Scientist: The target is a PRC-barrel domain-containing protein from Streptomycetaceae, possibly just one domain of it, and the binder is a 63-residue minibinder.

Target sequence: MMLLTQALGRRVVAVDDASTLGTVSGFVVRPDGPQLAALRLRRPGGRSSVLSWARVRTVGADAVMVLSPEAAGKTSGDAVEEAGGPGLSRHAVRHGEVLGKRVLTDLGEDVGEVTDAEFDPGSGALLSVLVAGRTLDADTMTGLGSYALVVRAGAGQPPGSGGDPPDADGG

Starting binder: SPEEISEEEFLRLVKRGRYKEAVERRKEVFKKMPEEELKLELGGYPSRIKEELEKYVEEVRKQ

In silico complex, binder last:
Amino acid sequence: MMLLTQALGRRVVAVDDASTLGTVSGFVVRPDGPQLAALRLRRPGGRSSVLSWARVRTVGADAVMVLSPEAAGKTSGDAVEEAGGPGLSRHAVRHGEVLGKRVLTDLGEDVGEVTDAEFDPGSGALLSVLVAGRTLDADTMTGLGSYALVVRAGAGQPPGSGGDPPDADGG
Amino acid sequence: SPEEISEEEFLRLVKRGRYKEAVERRKEVFKKMPEEELKLELGGYPSRIKEELEKYVEEVRKQ
Repeated sequence: MMLLTQALGRRVVAVDDASTLGTVSGFVVRPDGPQLAALRLRRPGGRSSVLSWARVRTVGADAVMVLSPEAAGKTSGDAVEEAGGPGLSRHAVRHGEVLGKRVLTDLGEDVGEVTDAEFDPGSGALLSVLVAGRTLDADTMTGLGSYALVVRAGAGQPPGSGGDPPDADGG
Repeated sequence: SPEEISEEEFLRLVKRGRYKEAVERRKEVFKKMPEEELKLELGGYPSRIKEELEKYVEEVRKQ
């Protein structure tokens, strides 16, 4: 298990020629499920591109490994926006950036912004999302788009509270 | 298109509750959007806003 912020800034390295393609600069999550769809990659010269999760070989302690330099080259420009690989759409690429995303419940209640998430570096599955000091189970996510990350109302509430919290200080 | 608002302008109208105007001023995007992609995008709104947007998107797609 790994936090997204622990993976930020890791080098992305091609196995074939040991070249460094750039560094991890962000994370795209699928809008319909708690799964990484892509990593954002900051390239030399300040350009950004998107690396499909399908092309990631390993997320290691020191580096993210892809097979060849073409994995990042194919995601620069129009390739990722048009390709729409398994579960990856143009809207997801543009708006699925999860770190810093506004979080609303299905009823429109403001939860805060995403500060981190726990994920499995082998599968890319999200386990939890950290929002304003709260830990939400990733399966409470119901949608993710340009407006917000939407979660079920009542996510993160203590069991048995029923949404009726007492006044902690009596007044 | 010269009449189409940007996505940023669309979201600003939505935040102000101007759902019909937001959809109308971005109608060519919605008319061409595949149904599966539309469902994913609308899923990123709280239920009341999603319902309002769906209504107006259906209207412009009939045009």

Where does the binder sit?

Colleague: It lies against the target's loop around Ser146 and Tyr147, reaching the helical residues His91 and His95, as well as Pro31 and the stretch around Asp106. All structures and binding outcomes here are computed, not measured.

Scientist: Binder Ile49, in helix 4, rests against target Tyr147. Does changing Ile49 to Tyr reduce binding?

Colleague: Yes, predicted binding falls sharply, and no reliable bound arrangement emerges. A larger, more polar ring may not fit beside Tyr147. The starting design remains the running best.

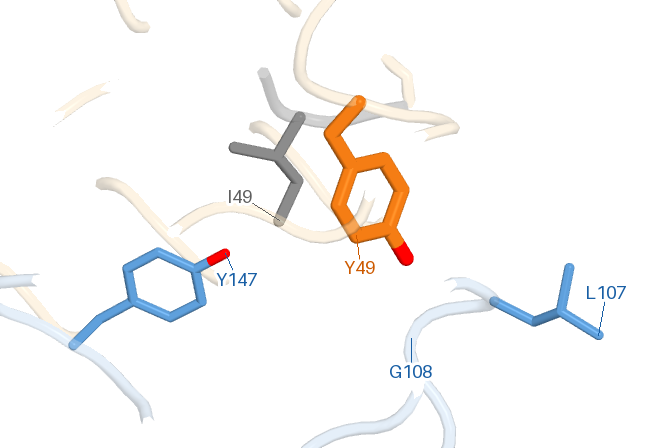
Ile49 to Tyr beside target Leu107, Gly108 and Tyr147, with the old side chain gray, the new one orange and target residues blue. These views use one predicted model apiece and draw its polar contacts as dashes; the description keeps to bonds found in a majority of the models.

Scientist: Binder Leu11, in helix 1, touches target Ser146 and Tyr147, while Leu40, in helix 3, touches target Pro31 and Asp32. I'm deciding whether to order Leu11 to Val with Leu40 to Phe. Does it bind better or worse than the running best?

Colleague: Worse; predicted binding drops, so neither change stays. Val11 reaches only Tyr147. Phe40 spreads across target Pro31, His91, His95 and their neighbours, while binder Glu7 loses its hydrogen bond to His95, and binder Val14 and Pro46 leave Tyr147. The broader contact may come at the expense of fit elsewhere.

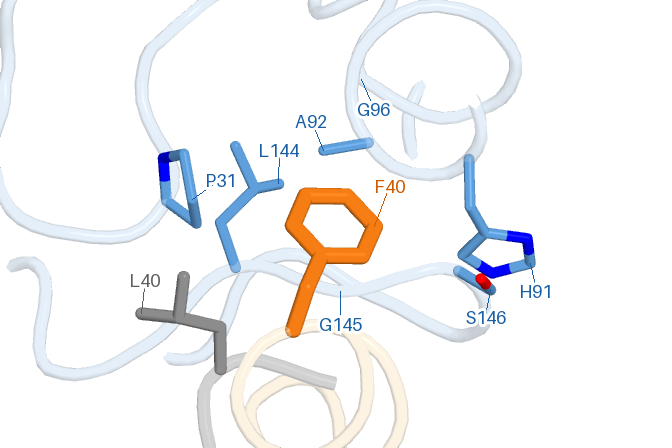
Leu40 to Phe, with target residues including Pro31, His91, Ala92 and Leu144.

Scientist: Binder Glu7, in helix 1, hydrogen-bonds to target His95. Does Glu7 to Ser improve binding, or is it a liability?

Colleague: It's a predicted liability, so Glu7 stays. Serine makes no lasting contact, probably because it lacks glutamate's reach and charge.

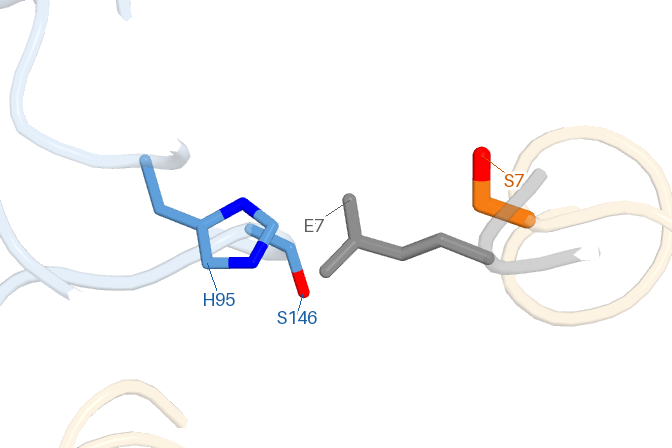
Glu7 to Ser, with target His95 and Ser146.

Scientist: The binder's loop residue Tyr45 leans on target Tyr147. Ser47, in helix 4, hydrogen-bonds to target Asp106, including backbone to backbone. Does Tyr45 to Ser with Ser47 to Pro reduce binding?

Colleague: Yes, greatly in the prediction, which leaves the binder's placement uncertain. Serine removes an aromatic surface, and proline has no backbone NH to donate a hydrogen bond. Either could be responsible, and both are dropped.

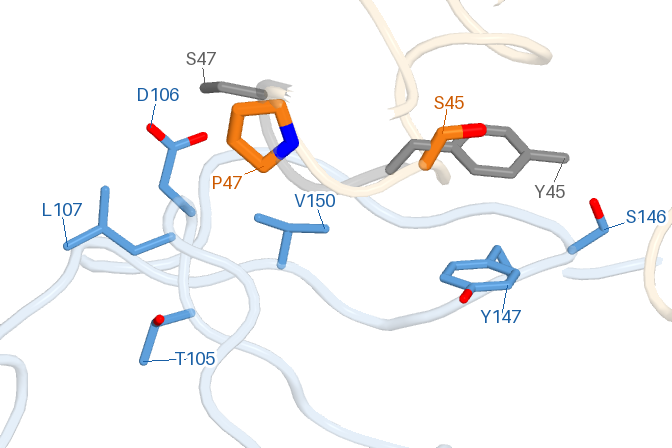
Tyr45 to Ser and Ser47 to Pro, laid onto the earlier design's pose near target Asp106 and Tyr147.

Scientist: Binder Leu11 still touches target Ser146 and Tyr147, and Leu40 target Pro31 and Asp32. Would Leu11 to Phe with Leu40 to Glu bind better or worse?

Colleague: Better; predicted binding improves, and this becomes the running best. Phe11 keeps both partners. Glu40 keeps Pro31 and hydrogen-bonds to target Ser89, and binder Glu41 gains a hydrogen bond to target His91. Contacts from binder Glu7, Val14 and Lys15 fade. A carboxylate may suit this partly polar patch, but the two changes share the credit.

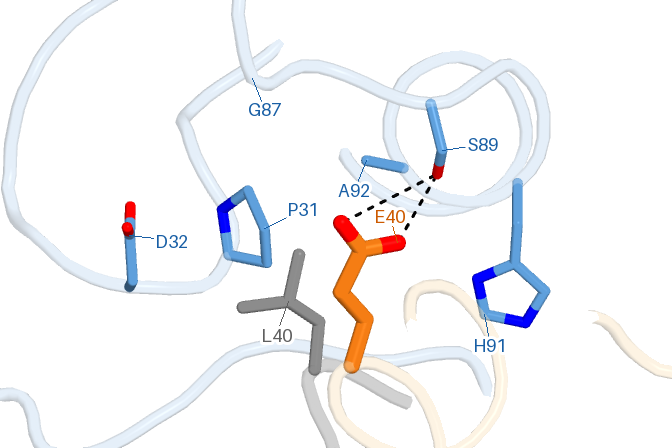
Leu40 to Glu, with target Pro31, Asp32, Ser89 and His91.

Scientist: In binder helix 3, Glu37 lies against target Ser89 and His91, and Glu40 meets target Pro31 and Ser89. Is Glu37 to His with Glu40 to Met an improvement or a liability?

Colleague: A serious predicted liability, so both glutamates stay. His37 retains only His91. Met40 touches target Pro31, Ala92 and His95 but lacks the Ser89 hydrogen bond. Removing two acids near the target's histidines may cost more than hydrophobic contact returns.

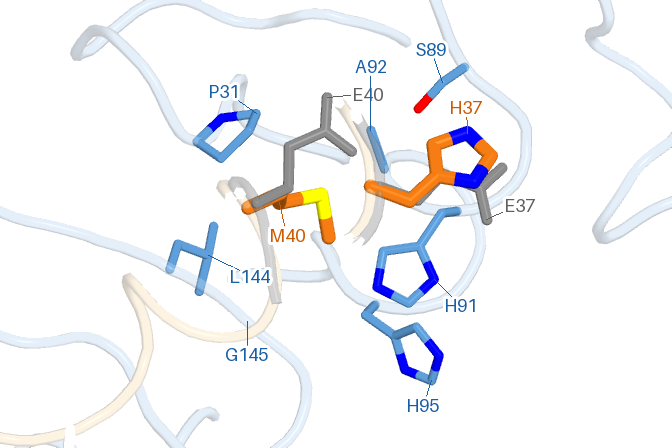
Glu37 to His and Glu40 to Met, with target Pro31, Ser89, His91, Ala92 and His95.

Scientist: Binder Lys15, in helix 1, only grazes target Tyr147, and Arg48, in helix 4, brushes target Asp106. Does Lys15 to Glu with Arg48 to Glu reduce binding?

Colleague: No, it increases predicted binding, and both join the running best. Glu15 forms a salt bridge with target Arg102, and both touches and hydrogen-bonds to Tyr147. Glu48 has no persistent partner, though binder Ser47 gains a hydrogen bond to the Asp106 backbone. The new charge pair is a plausible cause, but this design doesn't isolate it.

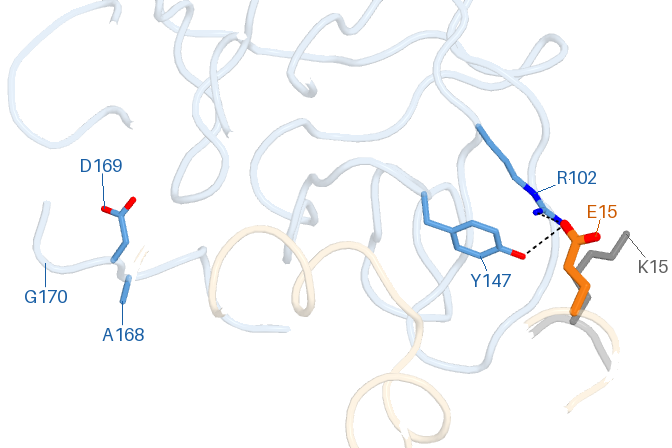
Lys15 to Glu, with target residues including Arg102 and Tyr147.

Scientist: Binder Glu41, in helix 3, hydrogen-bonds to target His91 and Ser146. Pro46, in the following loop, nestles against target Leu104, Asp106 and Gly108. If I order Glu41 to Gly with Pro46 to Asp, should I expect better or worse binding?

Colleague: Expect far worse; neither is kept. The binder has no dependable position. Glycine cannot make those side-chain bonds, and aspartate would put negative charge near Asp106, so both could contribute.

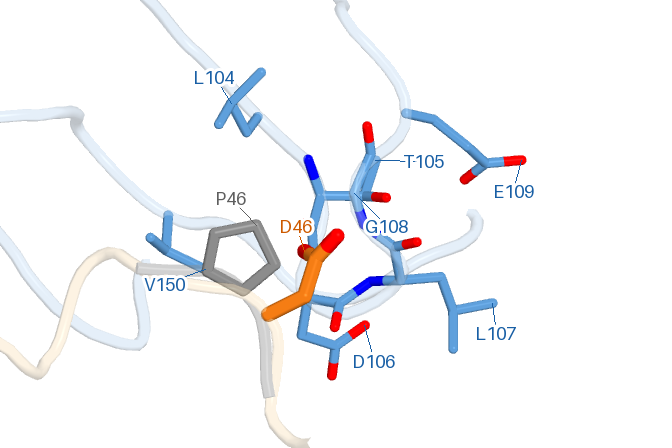
Pro46 to Asp, laid onto the earlier design's pose near target Leu104, Asp106 and Gly108.

Scientist: Binder Gly44 ends helix 3 and makes a backbone hydrogen bond with target Ala148. Does Gly44 to Tyr help, or is it a liability?

Colleague: It's a major predicted liability, with no trustworthy complex, so Gly44 stays. Where two backbones approach this closely, there is probably no room for a ring.

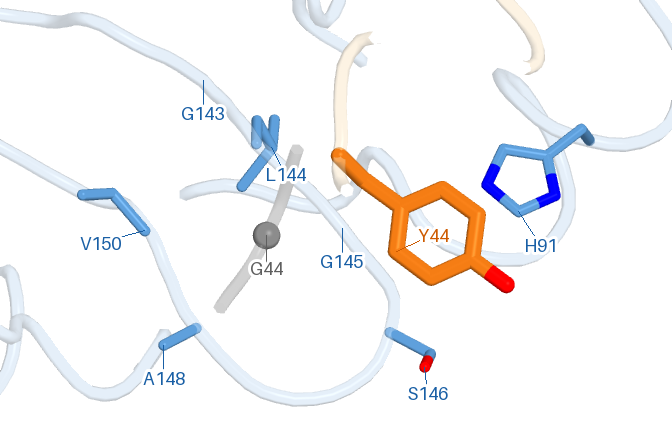
Gly44 to Tyr, with target Leu144, Gly145, Ser146 and Ala148.

Scientist: Binder Glu7 now only skims target His95 and Ser146. Does Glu7 to Lys reduce binding?

Colleague: Yes, modelled binding drops steeply, and the change is discarded. Lys7 skims the same residues, while binder Glu15 stops resting against target Tyr147. Those contacts hardly explain so large a loss; the charge reversal may matter.

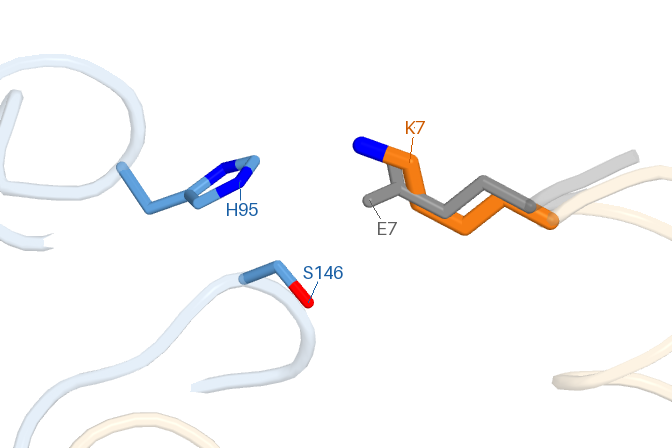
Glu7 to Lys, with target His95 and Ser146.

Scientist: Binder Phe11 sits against target Ser146 and Tyr147. I'm considering Phe11 to Leu alone. Better or worse than the running best?

Colleague: Neither; predicted binding is about the same, and Phe11 stays. Leucine keeps both partners. Binder Val14 and Pro46 regain Tyr147 as Glu15 loses its packing there, and binder Glu7 bonds to target His95 again. Either hydrophobic side chain seems adequate here.

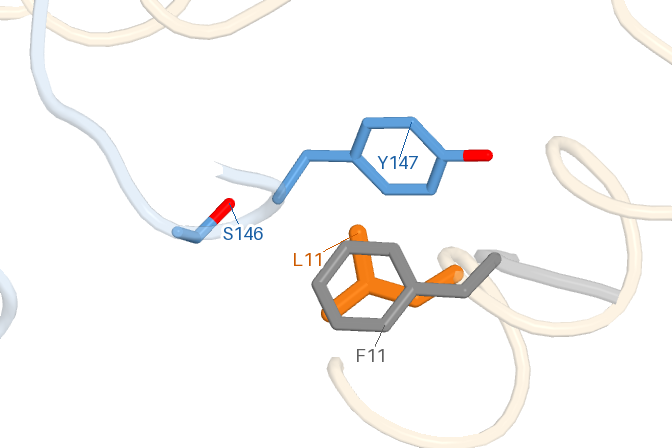
Phe11 to Leu, with target Ser146 and Tyr147.

Scientist: Binder Tyr45 also contacts target Tyr147. Does Tyr45 to Leu improve binding or hurt it?

Colleague: It hurts predicted binding badly, so Tyr45 remains. Leucine still touches Tyr147, so the contacts alone don't explain this. The ring's shape or its hydroxyl may supply something leucine cannot.

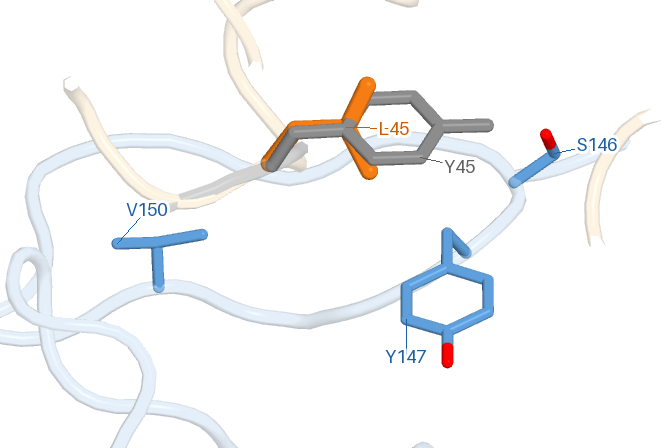
Tyr45 to Leu, with target Ser146, Tyr147 and Val150.

Scientist: Binder Phe11 meets target Ser146 and Tyr147, and Glu40 meets target Pro31 and Ser89. Does Phe11 to Leu with Glu40 to Tyr reduce binding?

Colleague: Yes, computed binding is weaker, and the pair is set aside. Leu11 keeps its partners, and Tyr40 touches Pro31 and hydrogen-bonds to target Asp32. Binder residues 37 and 40 both lose Ser89, which may contribute, although other contacts with target Tyr147 and His95 return.

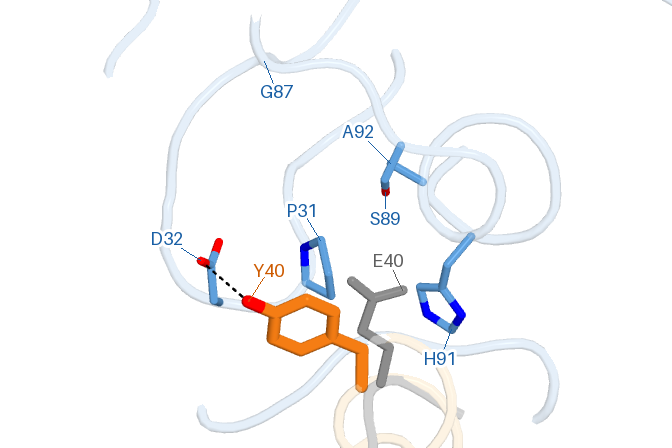
Glu40 to Tyr, with target Pro31, Asp32 and Ser89.

Scientist: Suppose I order Phe11 to Tyr with Glu37 to Gln. The first sits on target Ser146 and Tyr147, the second on target Ser89 and His91. Better or worse?

Colleague: Far worse in the prediction, with no well-defined binding arrangement, so neither carries forward. The added hydroxyl could be awkward to bury, or the lost negative charge could matter; the effects can't be separated.

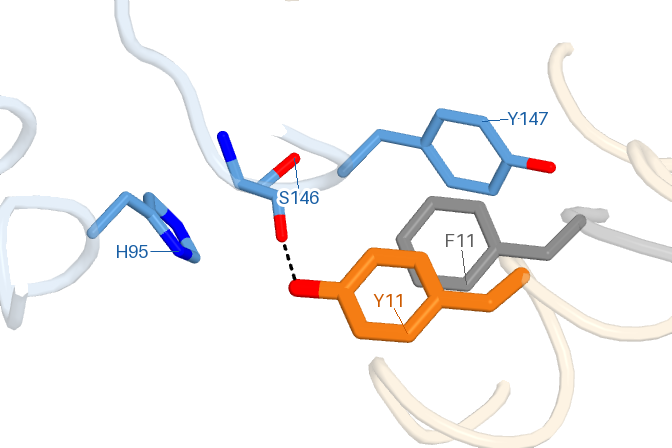
Phe11 to Tyr, with target His95, Ser146 and Tyr147.

Scientist: Binder Phe11 touches target Ser146 and Tyr147, while Glu41 bonds to target His91 and Ser146. Is Phe11 to Leu with Glu41 to Arg a gain or a liability?

Colleague: A large predicted liability, and the running best stands. The binder can't be placed with confidence. Since Leu11 alone is neutral, suspicion falls on arginine, a long, positive hydrogen-bond donor replacing a negative acceptor.

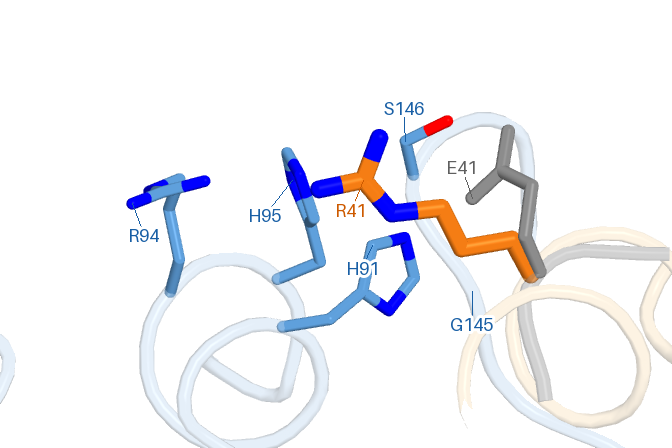
Glu41 to Arg, laid onto the earlier design's pose near target His91, Arg94, His95 and Ser146.

Scientist: Binder Glu41 also lies against target His91, and its bonds include one to the target's Ser146 backbone. Does Glu41 to Phe alone reduce binding?

Colleague: Yes, by a wide predicted margin, so Glu41 stays. Phenylalanine still touches His91 but makes none of the hydrogen bonds, and binder Glu15 loses its bond to target Tyr147. This spot appears to need polar pairing as well as packing.

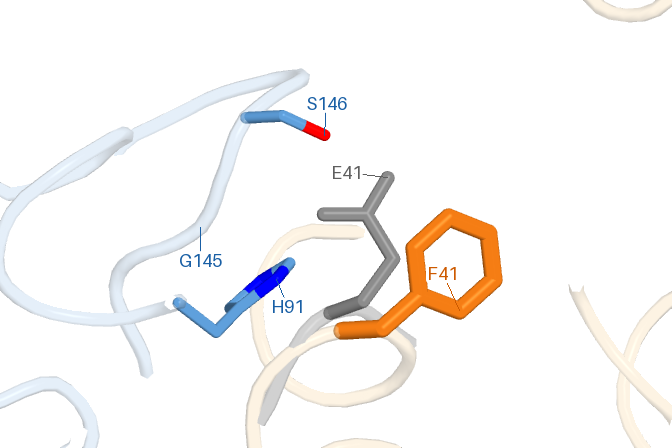
Glu41 to Phe, with target His91, Gly145 and Ser146.

Scientist: Binder Glu40 touches target Pro31 and bonds to target Ser89. Would Glu40 to Tyr by itself bind better or worse?

Colleague: Neither; it's modelled as about the same, and Glu40 stays. Tyr40 lies against target Pro31 and Asp32, perhaps offsetting the lost Ser89 contacts and binder Glu41's lost bond to target His91. So Leu11 and Tyr40 are each tolerated in the binder, yet unfavorable together.

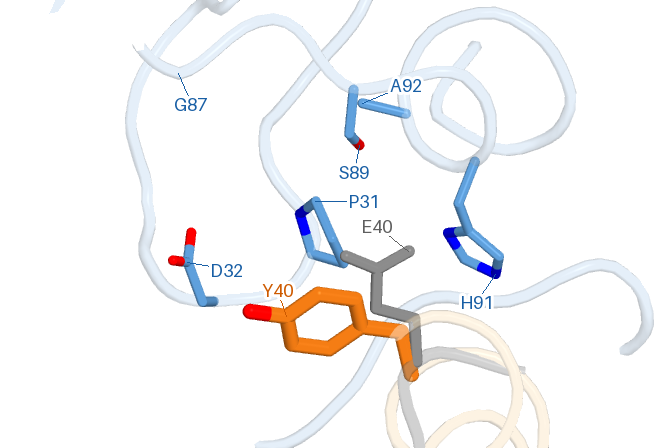
Glu40 to Tyr, with target Pro31, Asp32, Ser89 and His91.

Scientist: Binder Glu58, in helix 4, has no regular contact with the target. Does Glu58 to Lys improve binding, or is it a liability?

Colleague: It improves predicted binding and joins the running best. Lys58 has no target partner either, so contacts offer no explanation. An effect on the binder's own helix or charge balance is possible.

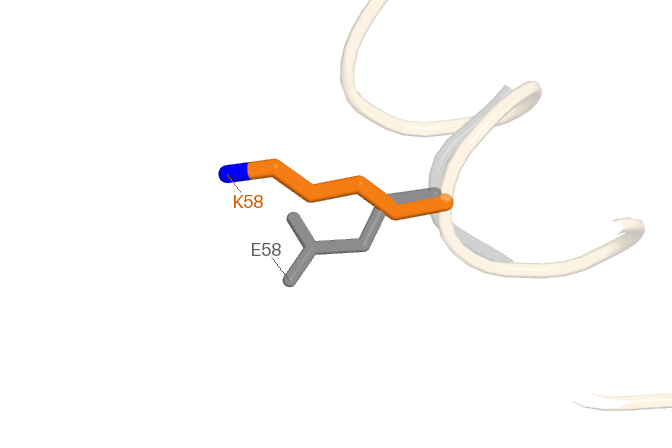
Glu58 to Lys, with no target residue close enough to draw.

Scientist: Binder Phe11 rests on target Ser146 and Tyr147, and Glu15 engages target Arg102 and Tyr147. Does Phe11 to Leu with Glu15 to Lys reduce binding?

Colleague: Yes, predicted binding is much weaker, and neither is kept. Leu11 touches only Tyr147, Lys15 puts positive charge beside Arg102, and binder Glu37 loses some contacts. Leu11 is neutral in an earlier design, so trading a salt bridge for repulsion is the likelier cause.

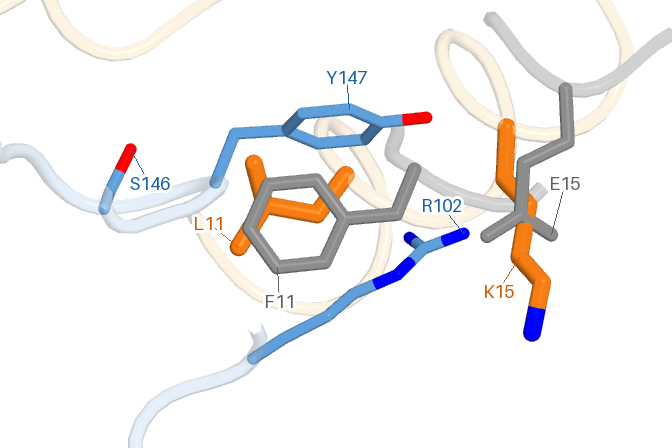
Phe11 to Leu and Glu15 to Lys, with target Arg102, Ser146 and Tyr147.

Scientist: Which design is best overall?

Colleague: The one carrying Leu11 to Phe, Lys15 to Glu, Leu40 to Glu, Arg48 to Glu and Glu58 to Lys. It is predicted to bind far better than the start, with a confidently modelled interface.

Its sequence: SPEEISEEEFFRLVERGRYKEAVERRKEVFKKMPEEELKEELGGYPSEIKEELEKYVKEVRKQ

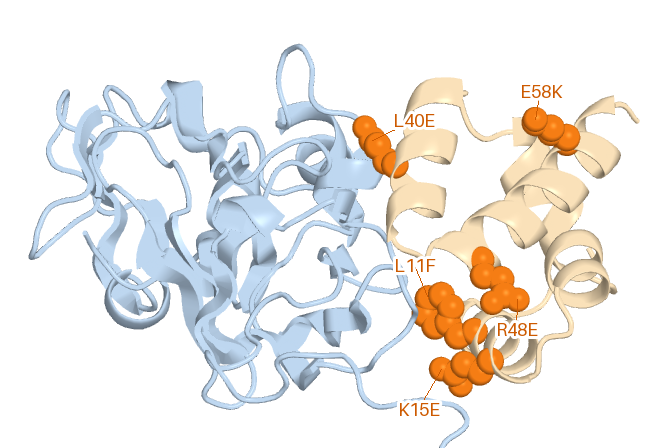
The whole final complex, with the target pale blue, the binder pale orange and side chains that differ from the start as orange spheres.

Scientist: What does this target want from a binder?

Colleague: The predictions favor a close fit along binder residues 44 to 47: glycine against the backbone of target Ala148, tyrosine on target Tyr147, proline by target Leu104, and serine bonding to target Asp106, though the last two are only changed in pairs. They also favor hydrophobic support near Tyr147, with Ile at binder position 49 and Phe or Leu at 11.

Around that core they favor acids: binder Glu41 for target His91 and Ser146, Glu15 for target Arg102, Glu7 near target His95 and, less certainly, Glu37 by target Ser89. Binder position 40 accepts Glu, or Tyr if Phe11 stays. They disfavor tyrosine at binder positions 44 and 49, leucine at 45, losing the hydrogen bonds at 41, and positive charge at 7 and probably 15 and 41. That preference for acids looks local, since lysine is favored at binder position 58, away from the interface.